Q: What chemical problem does this site on the Methanospirillum VapC family toxin pose?

A: Its largely helical surface mixes hydrophobic side chains with histidines, a glutamate and exposed backbone. A binder must cover the greasy parts without stranding the polar ones. Every structure and outcome here is computed, and none is measured.

Q: The target sequence is: MTSTSMTKSDIVFVDTSALYALFNESDMDHLSAITCMHELTQNQCSFIISNFIVDEIYTLLLTKVNRSVALKITEYLISEWVVERISYEDEQRAMSILKSSKDKSYSYTDSTSFALMERLGIKYAFAFDKHFQQYGLKVFFH

The starting nanobody, numbered sequentially, is: QVQLVESGGGLVQVGGSLRLSCVVSGSLSGPGDMGWYRQAPGKRREMVADILSLGITFYAGSVKGRFTISRDNAKKTSYLQMNNVKPEDTGVYYCRLKYRLSYWGQGTQVTVSS

The predicted pose of the binder on its target:
Amino acid sequence: MTSTSMTKSDIVFVDTSALYALFNESDMDHLSAITCMHELTQNQCSFIISNFIVDEIYTLLLTKVNRSVALKITEYLISEWVVERISYEDEQRAMSILKSSKDKSYSYTDSTSFALMERLGIKYAFAFDKHFQQYGLKVFFH
Amino acid sequence: QVQLVESGGGLVQVGGSLRLSCVVSGSLSGPGDMGWYRQAPGKRREMVADILSLGITFYAGSVKGRFTISRDNAKKTSYLQMNNVKPEDTGVYYCRLKYRLSYWGQGTQVTVSS
């Protein structure tokens, strides 16, 4: 008997670095990203991203791959993944994080991700970027 | 009310073939990603094959070259063609659909006998 996904705190925030690795076969982390996604799925984890991650992945795929791939992947994500909206309050918190983290090079998107994860109580990230671990979040793979 | 119904499980001889089907019913705005997972007694559920709505497929190393996942979006159905089955393929096979959330079928038993 399988448990419902709504009864466990197995929510994982997915960063742009993980999405890029998943959908760019030429990325050096591609195979690691595939393995991680399937391990998280086996553990019945749910994935979320934010509207700022959607913005970032489109731009990255557009510039590093091509327009056709960027459109296909972005349409897939917005229609079939859970996309959380970054709120006004999340952006206020994100600015607070940026101002208090003088010795870190967090992007604006990173700080909005941290703020969203705080608001939703999400402790786990799927990311290949060290910033999530530096912020004190539990990071799956590398 | 999304429901997943697996069929096609049963007894199959080592080296034989079996085809599993999973039909999705209920209201969805899009096709979703479909997959097959399996669980042997005393083991964790493991991925067997996935097919994304984009058409991209993934296979566990233990089944690559022997199993093929496919889908028919008009019938809202995924298929797992299992060829050259081995004893270690025995287990309960679960259909999965991911559309925002993950949905799981009740499972169908596959038993490989010598």

Taking that as the reference, what does G32V+D33R in CDR1 do?

A: It is predicted to impair binding severely. The binder's Asp33 packs against and hydrogen-bonds to target Tyr76, while Gly32 only grazes target Glu80. Arginine might seem a better neighbor for that glutamate, but no reliable pose emerges, and either mutation could be responsible.

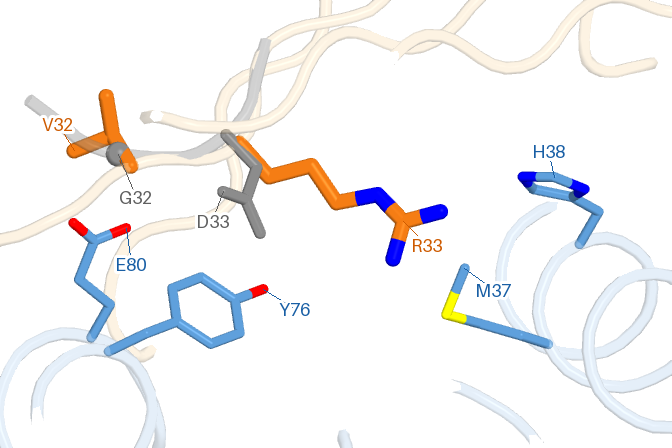
G32V+D33R overlaid on the reference pose near target Tyr76 and Glu80, with old side chains gray, new ones orange and target residues blue. These views use one predicted model apiece and draw its polar contacts as dashes; only those that persist from model to model count as bonds in the text.

Q: What about I56M in CDR2?

A: Predicted binding is essentially unchanged. Isoleucine has no stable contact, whereas methionine reaches target Ile34. The pose shifts, bringing binder Leu54 onto target Phe23 but taking binder Tyr37 off target Thr41, so gains and losses may cancel. The reference stays.

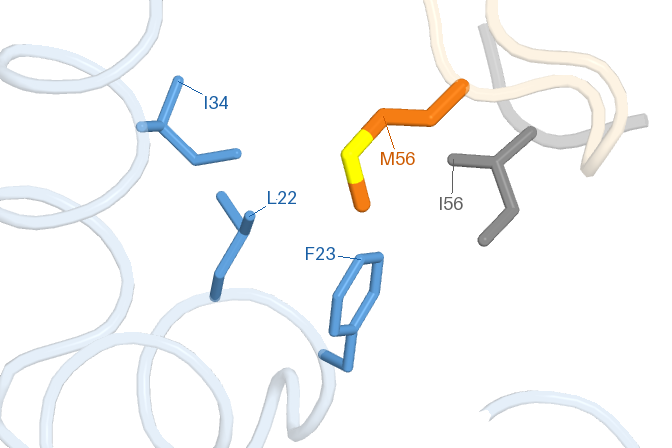
I56M with target Leu22, Phe23 and Ile34.

Q: And S53N+R100W, in CDR2 and CDR3?

A: The pair is expected to hurt badly. In the reference, Ser53 hydrogen-bonds to target Glu80, and Arg100 to the backbone of target Ile78, Ser79 and Trp81. Tryptophan cannot reproduce arginine's fan of donors, but with two mutations and no trustworthy pose, the cause is uncertain.

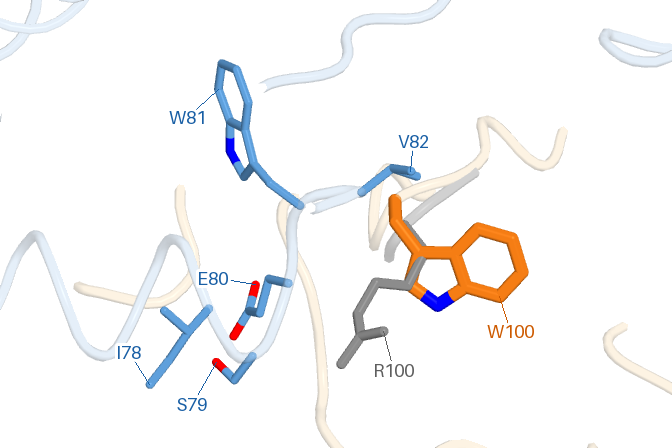
R100W overlaid on the reference pose beside target Ile78 through Val82.

Q: How does F58Y in CDR2 fare?

A: It is predicted to bind more tightly and becomes the reference. Both rings pack against target Ile34 and His38. A hydroxyl may suit this partly polar patch, but no new hydrogen bond appears, so the contacts leave the gain unexplained.

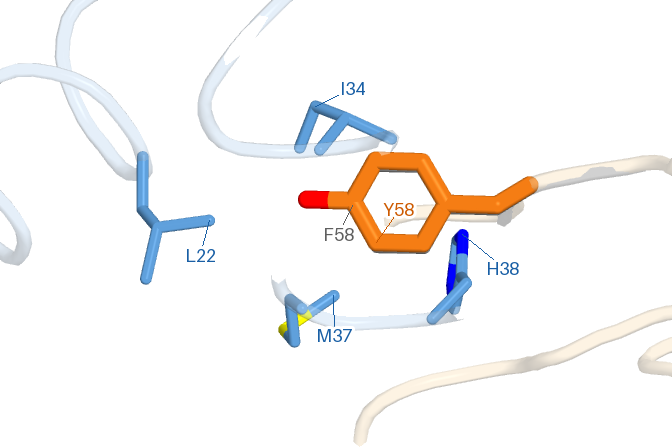
F58Y with target Leu22, Ile34, Met37 and His38.

Q: What happens with Y99R in CDR3?

A: Predicted binding is far weaker. Tyrosine lies against target Glu80 and hydrogen-bonds to the backbone of target Ser79; with arginine, the model finds no dependable pose. The ring's packing may matter more than an opposite charge.

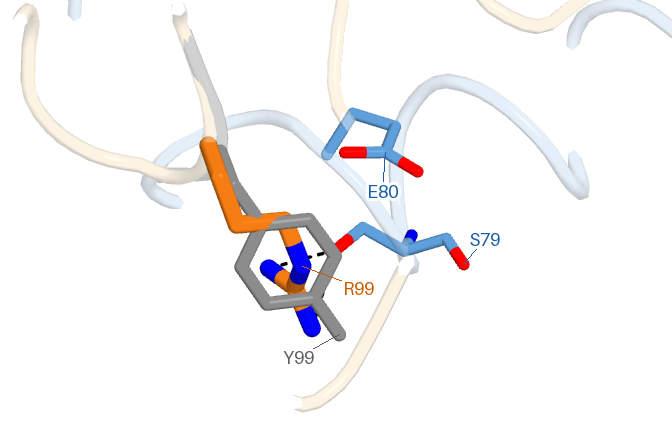
Y99R with target Ser79 and Glu80.

Q: And its neighbor, K98R?

A: This is predicted to impair binding. Lysine brushes target Phe47, Glu80 and Trp81, and arginine's contacts are just as faint. The pose shifts, and although CDR1 gains contacts with Glu80, binder Arg96 leaves target Thr41 and binder Tyr99 loses its hydrogen bond. That trade seems unfavorable.

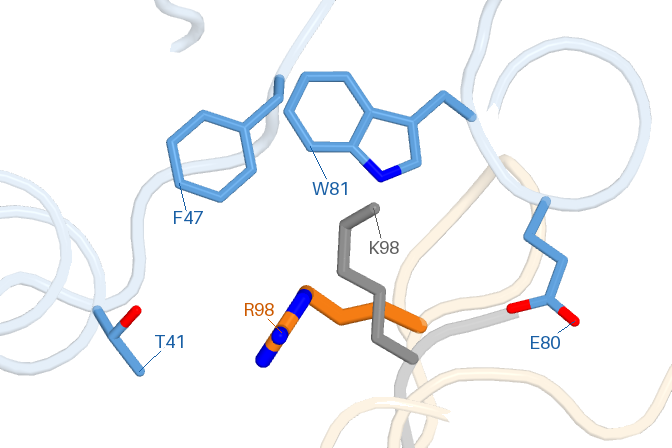
K98R with target Thr41, Phe47, Glu80 and Trp81.

Q: What comes of L52N+I56K+Y99R, across CDR2 and CDR3?

A: It is predicted to bind much more weakly, with no credible pose. Binder Leu52 only skims target Phe23 and Tyr76, and Ile56 has no steady partner. Since Y99R is very damaging alone, the trial says little about those two positions.

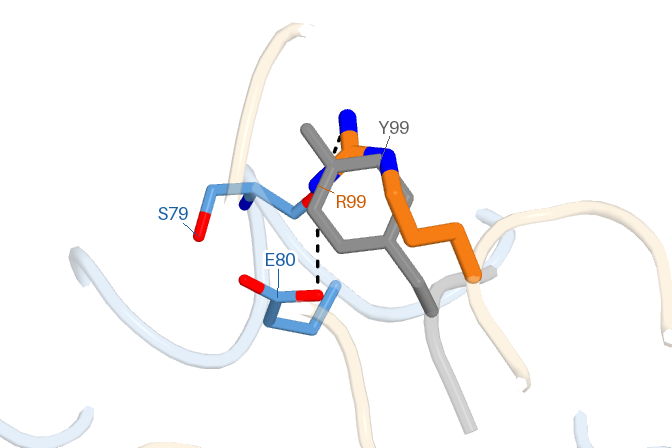
Y99R with target Ser79 and Glu80.

Q: What about P31I+I56M+S102Q, one in each CDR?

A: Together they are predicted to improve binding, and all three enter the reference. Ile31, like the proline, hardly meets target Glu80. Two previously idle positions find partners: Met56 packs on target Phe23, and Gln102, longer than serine, hydrogen-bonds to the backbone of target Cys45. Binder Leu54 also gains target Phe23, and Lys98 gains target Trp81. No single mutation can claim the credit.

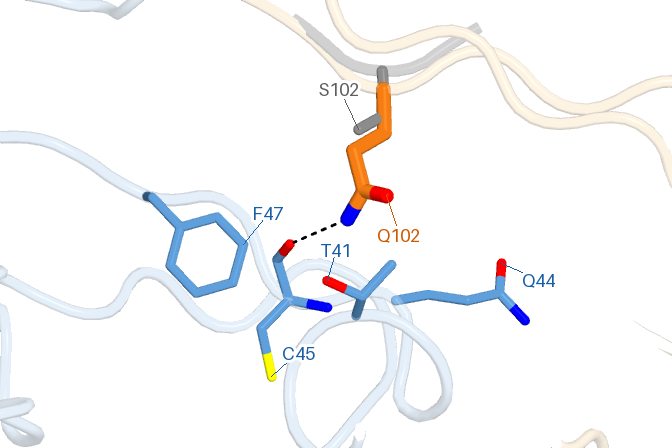
S102Q with target Thr41, Gln44, Cys45 and Phe47.

Q: How does R100M in CDR3 compare?

A: It is expected to hurt. Methionine still packs against target Glu80 and Trp81, adds Val82, and keeps the backbone-to-backbone bond with Glu80. It loses arginine's hydrogen bond to the backbone of target Ser79, suggesting that packing alone is insufficient here.

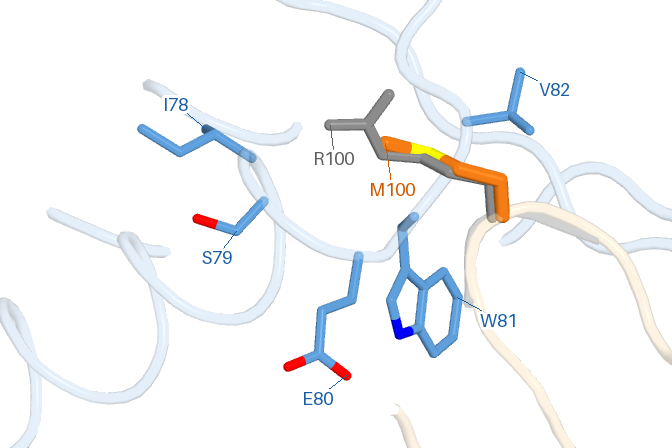
R100M with target Ile78 through Val82.

Q: And Y58L in CDR2?

A: Predicted binding is much weaker. Leucine touches target Ile34 and His38 as tyrosine does, but binder Asp50 loses its hydrogen bond to His38, and binder Met47 its backbone bond to target Gln42. A flat ring may hold this region in register.

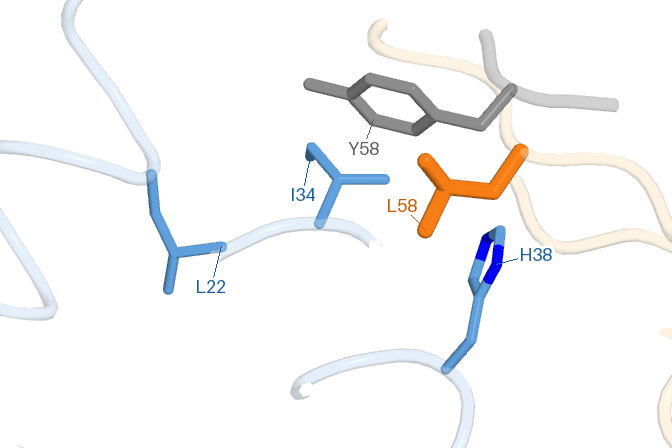
Y58L with target Leu22, Ile34 and His38.

Q: What does L52N+L54F+Y99I do, across CDR2 and CDR3?

A: It is predicted to impair binding greatly. Phe54 adds target Ile73 to leucine's partners, Phe23, Lys72 and Tyr76, and Ile99 still packs on target Glu80. However, polar Asn52 loses leucine's light touch on Phe23, and binder Met47, Lys98 and Trp104 lose contacts. The blame cannot be assigned to one mutation.

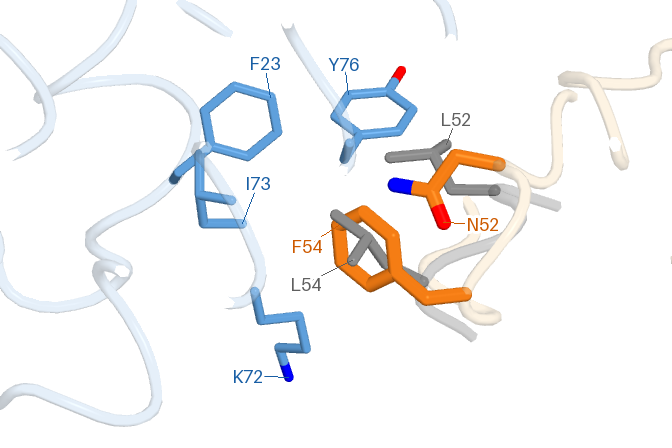
L52N+L54F with target Phe23, Lys72, Ile73 and Tyr76.

Q: What about L52P in CDR2?

A: This variant is predicted to bind more weakly. Proline gives up leucine's faint contacts with target Phe23 and Tyr76, and binder Leu54 and Met56 both leave Phe23. Proline may distort the loop, at a cost that a new hydrogen bond from binder Tyr58 to target His30 does not repay.

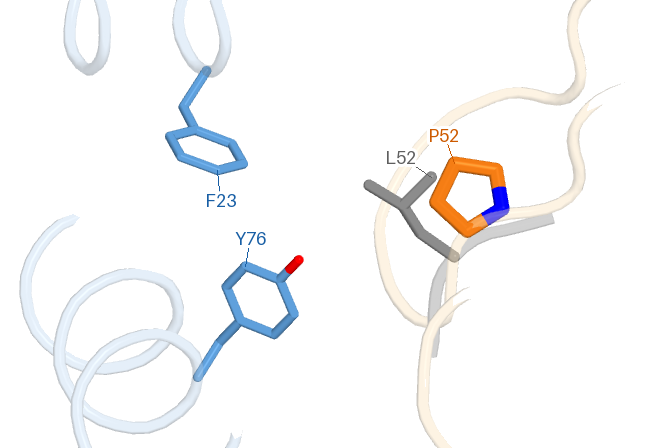
L52P with target Phe23 and Tyr76.

Q: And D33E+Y99W, in CDR1 and CDR3?

A: These are expected to hurt considerably. Trp99 extends tyrosine's packing from target Glu80 to Ser79, but Glu33 loses aspartate's hydrogen bond and packing with target Tyr76. The longer acid may fit poorly, though neither mutation is tested alone.

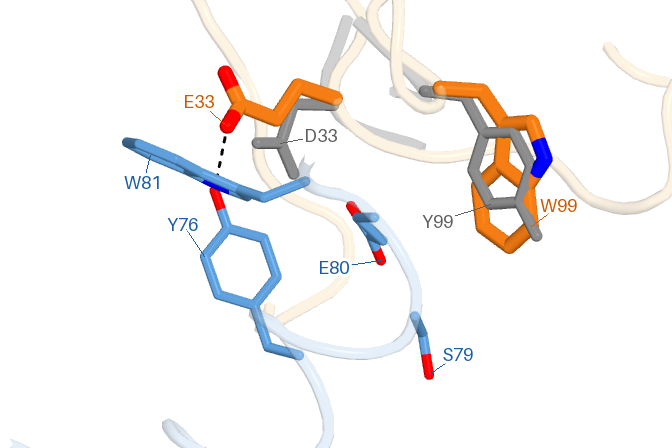
D33E+Y99W with target Tyr76, Ser79, Glu80 and Trp81.

Q: How does S53T+Y58W+Y99D fare, across CDR2 and CDR3?

A: Predicted binding is far weaker, and the pose shifts. Thr53 loses serine's hydrogen bond to target Glu80, and Asp99 replaces ring packing with a like charge near that residue. Trp58 spreads onto target Leu22, Phe23 and Met37 but leaves His38. Any of these could contribute.

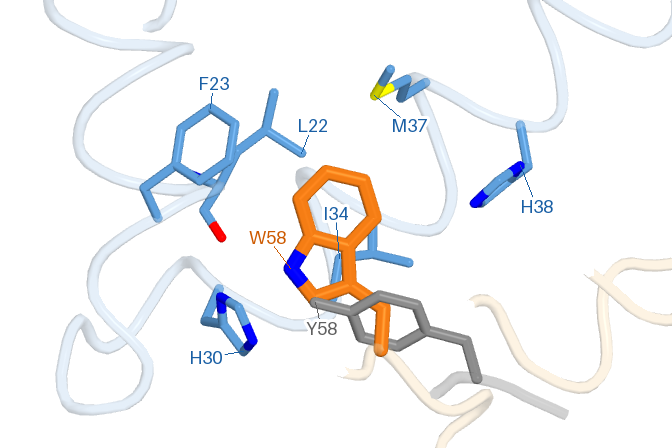
Y58W with target Leu22, Phe23, His30, Ile34, Met37 and His38.

Q: What about L52F+K98R, in CDR2 and CDR3?

A: The pair is predicted to bind more tightly and becomes the reference. Where leucine only skims, Phe52 packs against target Phe23, Met37 and Tyr76, a hydrophobic cluster suited to a ring. Arg98 exchanges lysine's packing on target Trp81 for Phe47. K98R alone is predicted to hurt an earlier reference, which points toward Phe52, but the background differs and the credit remains shared.

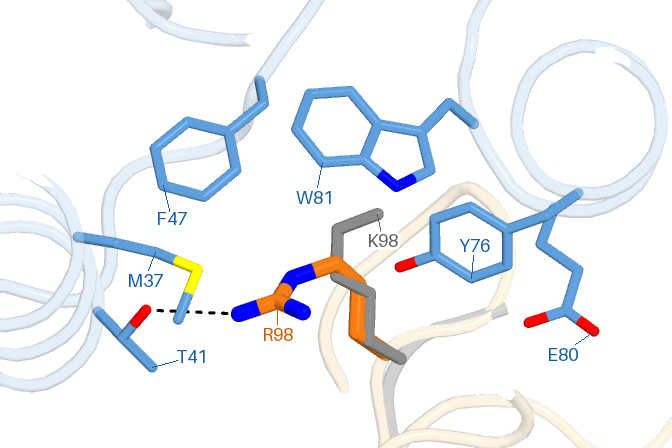
K98R with target Met37, Thr41, Phe47, Tyr76, Glu80 and Trp81.

Q: Which design is best overall?

A: The one carrying P31I+L52F+I56M+F58Y+K98R+S102Q. It has a confidently modelled interface and is predicted to bind far more tightly than the start.

Its sequence is: QVQLVESGGGLVQVGGSLRLSCVVSGSLSGIGDMGWYRQAPGKRREMVADIFSLGMTYYAGSVKGRFTISRDNAKKTSYLQMNNVKPEDTGVYYCRLRYRLQYWGQGTQVTVSS

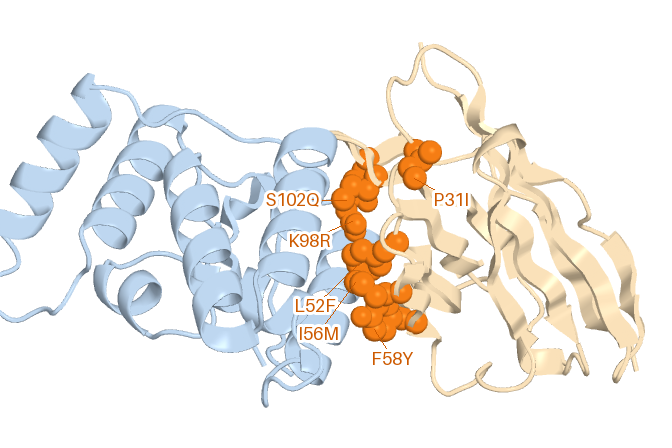
The whole final complex, with the target pale blue, the binder pale orange and side chains differing from the start as orange spheres.

Q: What does this target want from a binder?

A: The predictions favor hydrophobic cover around target Phe23 and Tyr76, supplied by binder Phe52, Leu54 and Met56, and an aromatic ring at binder position 58, preferably tyrosine, against target Ile34 and His38. Beside target Ser79 and Glu80, they favor the ring of Tyr99 and the hydrogen-bond donors of Arg100.

The best model also pairs short polar side chains with the target: Asp33 with Tyr76, Asp50 with His38, and Ser53 with Glu80. Binder Gln102 reaches the backbone of target Cys45, while framework Tyr37, Met47 and Trp104 rest along target His38, Thr41 and Gln42. These roles are less certain, since none is tested alone.

The predictions argue against proline at binder position 52, leucine at 58, arginine at 99 and methionine at 100. They offer no support for adding positive charge simply because target Glu80 is near, or for gaining contacts at the expense of existing hydrogen bonds.